# An antibody Fv against a Halomarina DUF7344 domain

The binder covered a largely helical surface of a DUF7344 domain-containing protein from *Halomarina*. This surface combined a charged patch, a nonpolar face around a tryptophan, and adjoining loops. All structures and binding changes described here were computed, not observed in experiments.

Target: MGTDEVLATNSREATIDETLRVLADHERRYVCYYLHREGSMDVDTLARWVAATKAGSHPSADDLTATGVALRHVHLPTLADTGIVEYDREEGVARLAEDAPFVRELLAVTGVELE

Starting Fv: VH: QVQLVQSGAEVKKPGASVKLSCKASGYNITLSPINWVRQAPGQGLEWIGRIEFSDGKTSYAQKFQGRATLTADESTSTAYMELSSLRSEDTAVYFCARTAPLLGNEWLDYWGQGTLVTVSS VL: DIQMTQSPSSLSASVGDRVTITCRASQSIDDNLNWYQQKPGKAPKLLIYAADFLQSGVPSRFSGSGSGTDFTLTISSLQPEDFATYYCQQAYSDPWTFGQGTKVEIK

Binder residues carry the prefix HC (heavy chain) or LC (light chain) and are numbered sequentially along each chain. Unprefixed residues belong to the target. Each candidate was made from the working design, the best up to that point.

## HC CDR3 and the LC CDR2 region

The first candidate changed HC Leu102, which lay against Tyr34 and Trp49, to Met, and LC Ser56, hydrogen bonded to Asp42, to Val. With these mutations, predicted association deteriorated sharply. The methionine touched Trp49 and Ala52 but not Tyr34, the valine only grazed Asp42, and HC CDR1 lost contacts with His36 and Glu38. Valine lacks serine's hydroxyl, which may explain part of the loss.

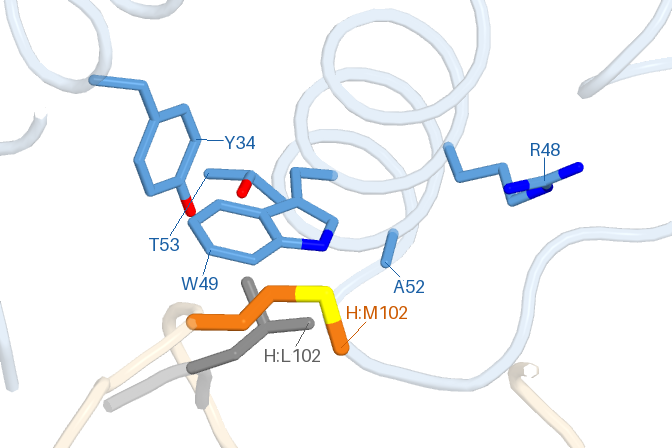
HC Leu102 to Met beside Tyr34, Trp49 and Ala52, with the old side chain gray, the new one orange and target residues blue. Here and below, any dashes link polar atoms that lie close in one sampled model; a bond that most other predictions lack is treated as absent in the text.

HC Pro101, which rested on Arg37 and bonded to it through the backbone, was next changed to Glu, together with HC Leu102 to Phe. Swapped into the working design, the pair severely impaired modelled binding. The glutamate formed a salt bridge with Arg37 and the phenylalanine added Ala52, but HC CDR1 again lost contacts. The larger ring may have shifted the binder's seating.

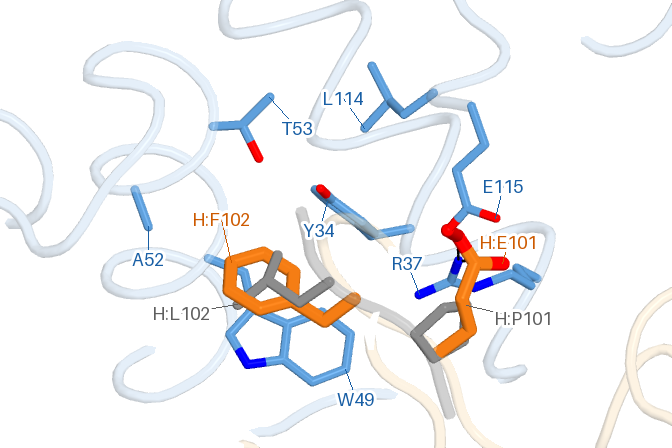
HC Pro101 to Glu and HC Leu102 to Phe near Tyr34, Arg37, Trp49 and Ala52.

LC Tyr49 to Met and LC Asp52 to Glu replaced a framework residue hydrogen bonded to Trp49 and a CDR2 residue hydrogen bonded to His58. Predicted binding fell far below that of the working design. The complex could not be placed reliably, so the new contacts were unknown, although methionine cannot reproduce a tyrosine hydroxyl.

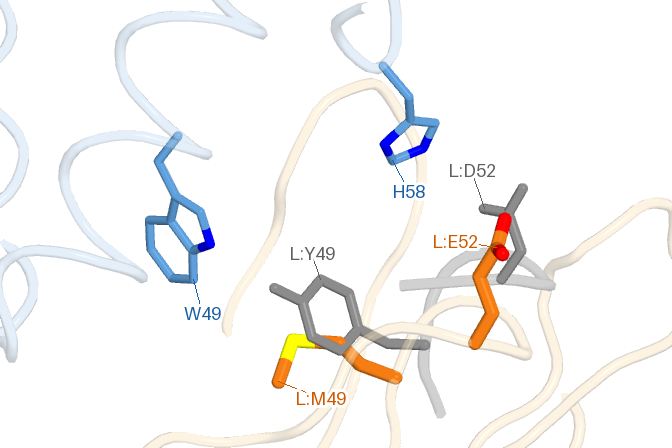
LC Tyr49 to Met and LC Asp52 to Glu with Trp49 and His58.

Another candidate combined HC Pro101 to Lys, beside Arg37, with HC Lys57 to Ser, at a CDR2 position without steady target contact. Its computed hold on the target was firmer, and it became the working design. HC Lys101 kept the backbone bond to Arg37 and reached the C-terminal Glu115, lying against it and bonding to its backbone. HC Leu102 lost Tyr34, and HC Ser57 made no lasting contact. The reach to the acidic terminus was the likelier benefit, though neither mutation was tested alone.

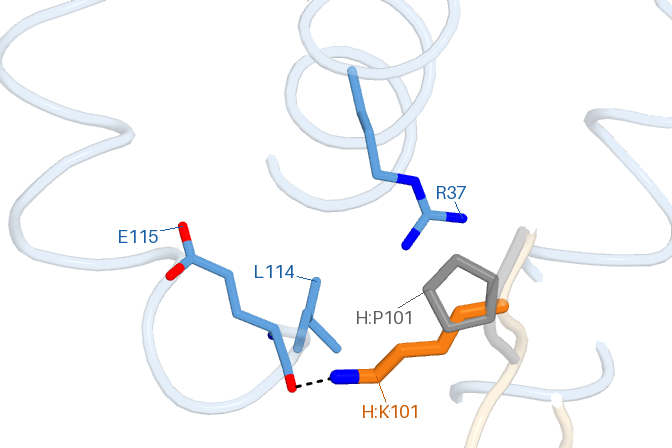
HC Pro101 to Lys with Arg37, Leu114 and Glu115.

## HC CDR1 and the His36–Glu38 patch

HC Leu31 to Phe and HC Ser32 to Asp altered a residue resting on Arg37 and a neighbour that only brushed it. The prediction was a regression from the working design. The phenylalanine added His36, but the aspartate sat close to Glu38, and HC Tyr27 lost its contact with that residue. Repulsion between the carboxylates was a plausible cause.

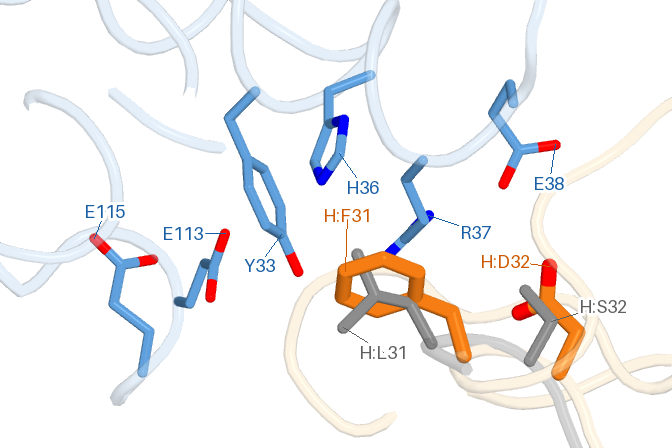
HC Leu31 to Phe and HC Ser32 to Asp near His36, Arg37 and Glu38.

HC Asn28 lay against His36 and Arg37, with a hydrogen bond to the former and a backbone pairing with the latter. It was changed to Arg, while LC Asp31, at the fringe of His58, became Lys. When introduced, these mutations impaired predicted binding. The arginine bonded to the His36 backbone but lost Arg37 and approached Arg104, and the lysine found no stable partner. A short, neutral amide probably suited this basic neighbourhood better.

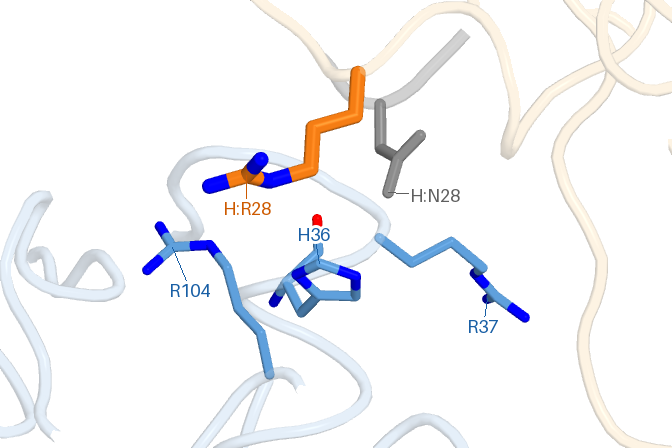
HC Asn28 to Arg with His36, Arg37 and Arg104.

HC Tyr27, which lay against Glu38, was changed to Trp, along with LC Ser56 to Thr opposite Asp42. Modelled association deteriorated. The threonine bonded to both Asp42 and Thr45, but the tryptophan made no consistent contact, and the backbone bonds from HC Asn28 to Arg37 and from HC Lys101 to Glu115 disappeared. Losses on the HC side apparently outweighed the added hydrogen bond.

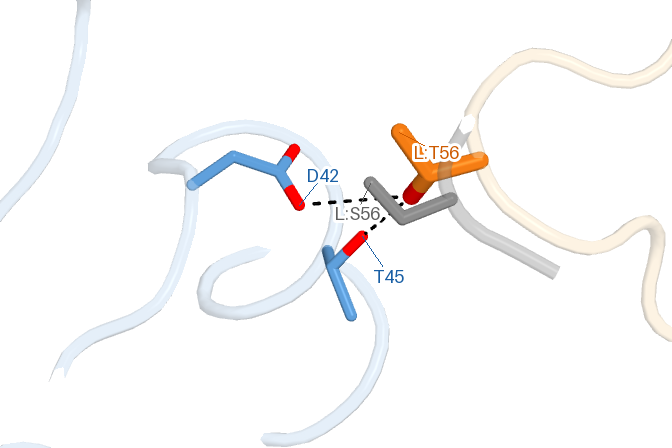
LC Ser56 to Thr with Asp42 and Thr45.

## The charged patch and the LC edge

HC Asp109, in CDR3 close to the like-charged Glu38, was changed to Ser, and LC Phe53, lying against Arg48 and His58, to Tyr. The pair boosted predicted binding, and both mutations were carried forward. The serine had no steady target contact, while the tyrosine kept both of the ring's partners. Relief of repulsion at Glu38 was a reasonable explanation, although the added hydroxyl may also have contributed. In this design, HC Lys101 also formed a salt bridge with Glu115.

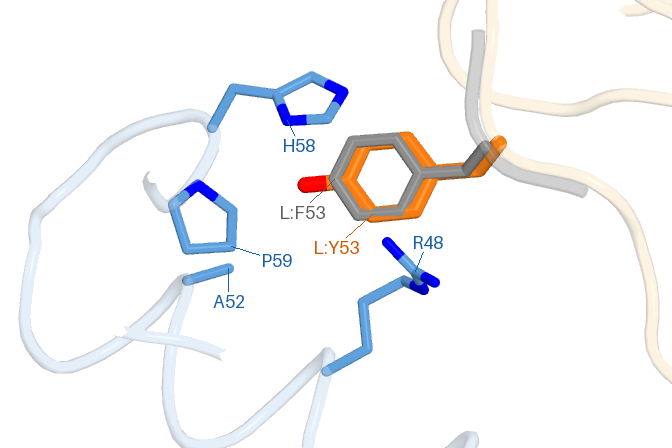
LC Phe53 to Tyr with Arg48, His58 and Pro59.

HC Arg98 to Tyr and HC Lys101 to Tyr replaced the salt-bridge partners of Glu38 and Glu115, respectively. Computed binding dropped steeply. HC Tyr98 did not engage the target, HC Tyr101 rested on Arg37 instead of Glu115, and HC Asn28 lost much of its grip. Removing both ionic pairs probably cost far more than was gained by ending the like-charge approach of HC Arg98 to Arg37.

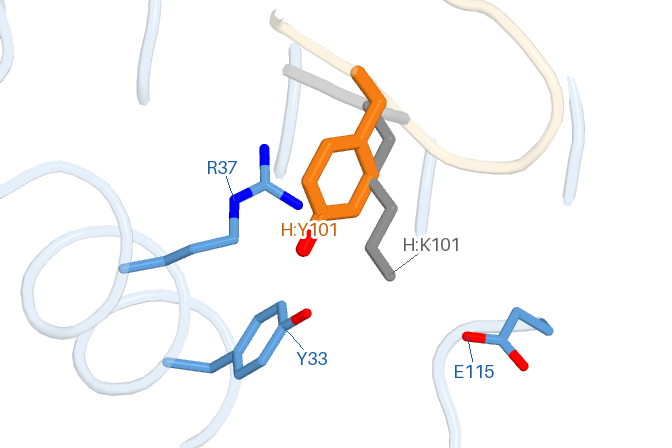
HC Lys101 to Tyr with Tyr33, Arg37 and Glu115.

HC Lys101 to Glu reversed the charge facing Glu115, while LC Ser56 to Tyr replaced the hydrogen-bond partner of Asp42. The predicted hold was neither firmer nor looser, and the working design was retained. The glutamate kept the backbone bond and formed a salt bridge with Arg37, and the tyrosine lay against Asp42. HC position 101 thus seemed able to use either charge, which pointed to HC Phe102 as the likelier liability in the earlier glutamate candidate.

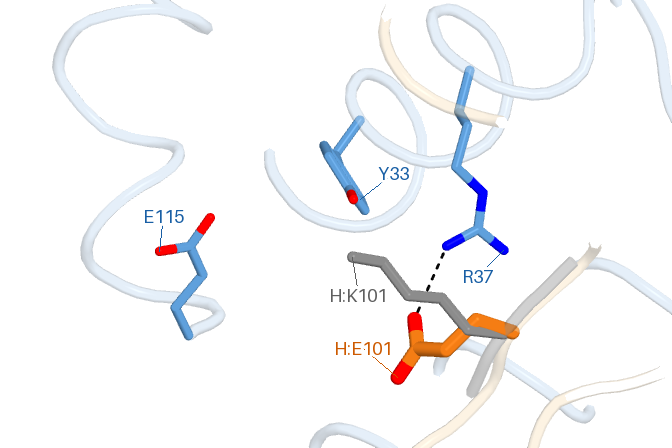
HC Lys101 to Glu with Arg37 and Glu115.

HC Tyr27 to Lys, beside Glu38, was then paired with LC Ser56 to Phe, beside Asp42. The model indicated a regression. The lysine left Glu38 for a salt bridge with Glu98, which brought it close to Arg104, and HC Asn28 lost Arg37. The phenylalanine touched Asp42 without a hydrogen bond. The new ionic pair apparently did not offset these losses.

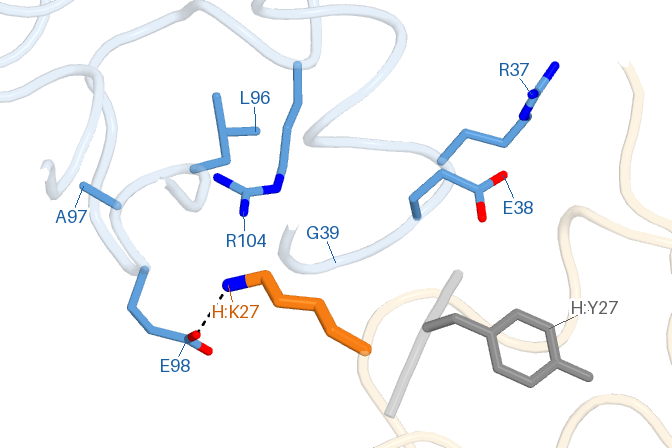
HC Tyr27 to Lys with Glu38, Glu98 and Arg104.

## The nonpolar face and its borders

HC Leu31, on Arg37, was changed to Tyr, and HC Leu103, on Ala52, Gly56 and Ser57, to Phe. When introduced together, they greatly impaired predicted binding. The tyrosine spread onto Tyr33 and His36, and the phenylalanine exchanged Ser57 for Thr53. These contacts did not explain so large a decline.

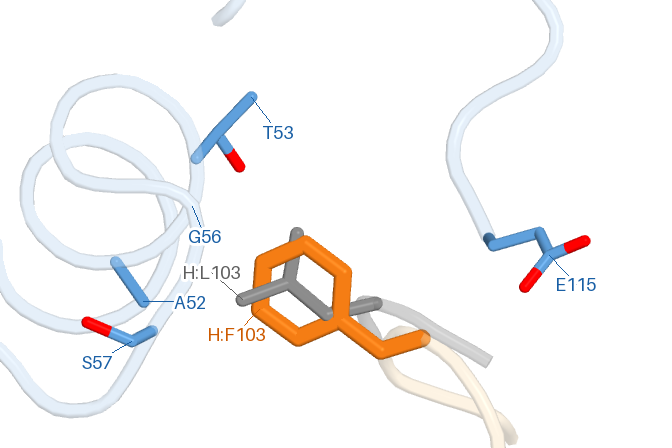
HC Leu103 to Phe with Ala52, Thr53, Gly56 and Ser57.

HC Leu103 to Ile, on the same patch, accompanied LC Tyr53 to Gln, which replaced the ring lying against Arg48 and His58. Modelled association weakened. The isoleucine kept leucine's partners, but the glutamine lost Arg48. LC Tyr49 no longer lay against Trp49, and LC Asp52 lost its bond to His58, suggesting that the ring had helped seat its neighbours.

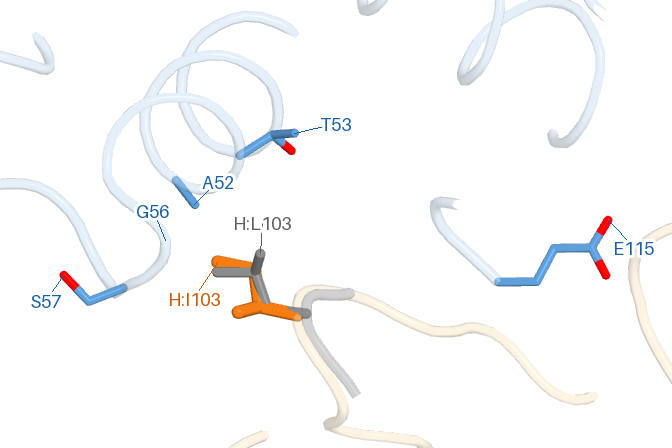
HC Leu103 to Ile with Ala52, Gly56 and Ser57.

HC Tyr27 to Leu and HC Leu102 to Tyr altered the residues resting on Glu38 and Trp49, respectively. Swapped into the working design, they severely impaired predicted binding. No dependable pose emerged, so the cause remained uncertain. Like Met and Phe before it, Tyr at HC position 102 may have fitted this site less well than leucine.

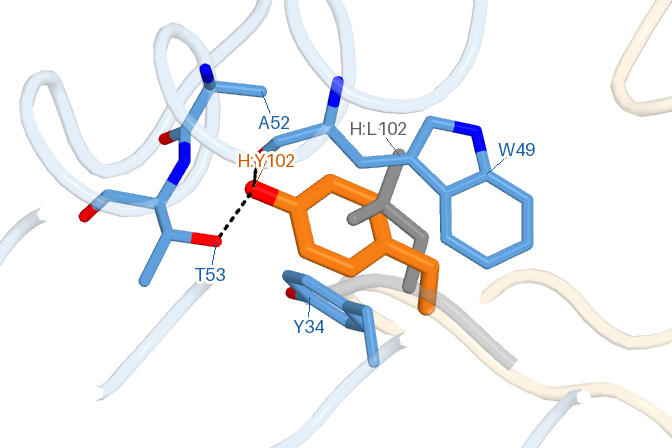
HC Leu102 to Tyr with Tyr34, Trp49 and Ala52.

HC Tyr27 to Met, at Glu38, was combined with LC Asp52 to Glu, at His58. Computed binding went down. The methionine only skimmed Arg37 and Glu38, and the glutamate scarcely reached His58, which bonded to LC Asp31 and LC Tyr53 instead. The longer acid probably had less suitable geometry, and the flexible methionine seemed a poor substitute for the ring.

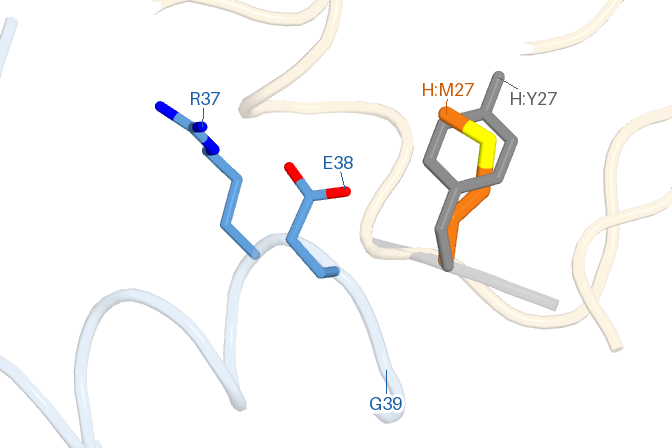
HC Tyr27 to Met with Arg37, Glu38 and Gly39.

## The assembled interface

The best design carried HC Lys57 to Ser, HC Pro101 to Lys, HC Asp109 to Ser and LC Phe53 to Tyr. It was predicted to bind far better than the starting Fv, with a confidently modelled interface.

Final Fv: VH: QVQLVQSGAEVKKPGASVKLSCKASGYNITLSPINWVRQAPGQGLEWIGRIEFSDGSTSYAQKFQGRATLTADESTSTAYMELSSLRSEDTAVYFCARTAKLLGNEWLSYWGQGTLVTVSS VL: DIQMTQSPSSLSASVGDRVTITCRASQSIDDNLNWYQQKPGKAPKLLIYAADYLQSGVPSRFSGSGSGTDFTLTISSLQPEDFATYYCQQAYSDPWTFGQGTKVEIK

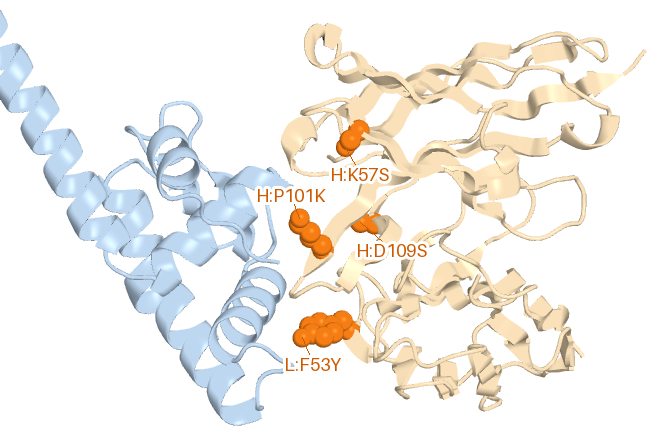
The final complex, with the target pale blue, the binder pale orange and side chains that differ from the start as orange spheres.

Because mutations came in pairs, preferences at single positions remained inferences. At the charged patch, the predictions favored HC Tyr27 and the positive HC Arg98 against Glu38, the compact amide of HC Asn28 at His36 and Arg37, and HC Leu31 on Arg37. HC position 101 suited a charged side chain, with Lys reaching Glu115 and Glu an apparent alternative facing Arg37.

On the nonpolar face, they favored leucines at HC positions 102 and 103, with HC Trp107 and LC Tyr49 around Trp49. The LC edge suited an aromatic ring at position 53 against Arg48 and His58, and the short Asp52 for bonding to His58. LC Ser56 supplied a hydroxyl to Asp42, although that position appeared more tolerant.

The predictions argued against acids near Glu38, long basic side chains near Arg104, and aromatic replacements for the interface leucines. New contacts generally did not pay when the existing hold of HC CDR1 on His36, Arg37 and Glu38 was loosened.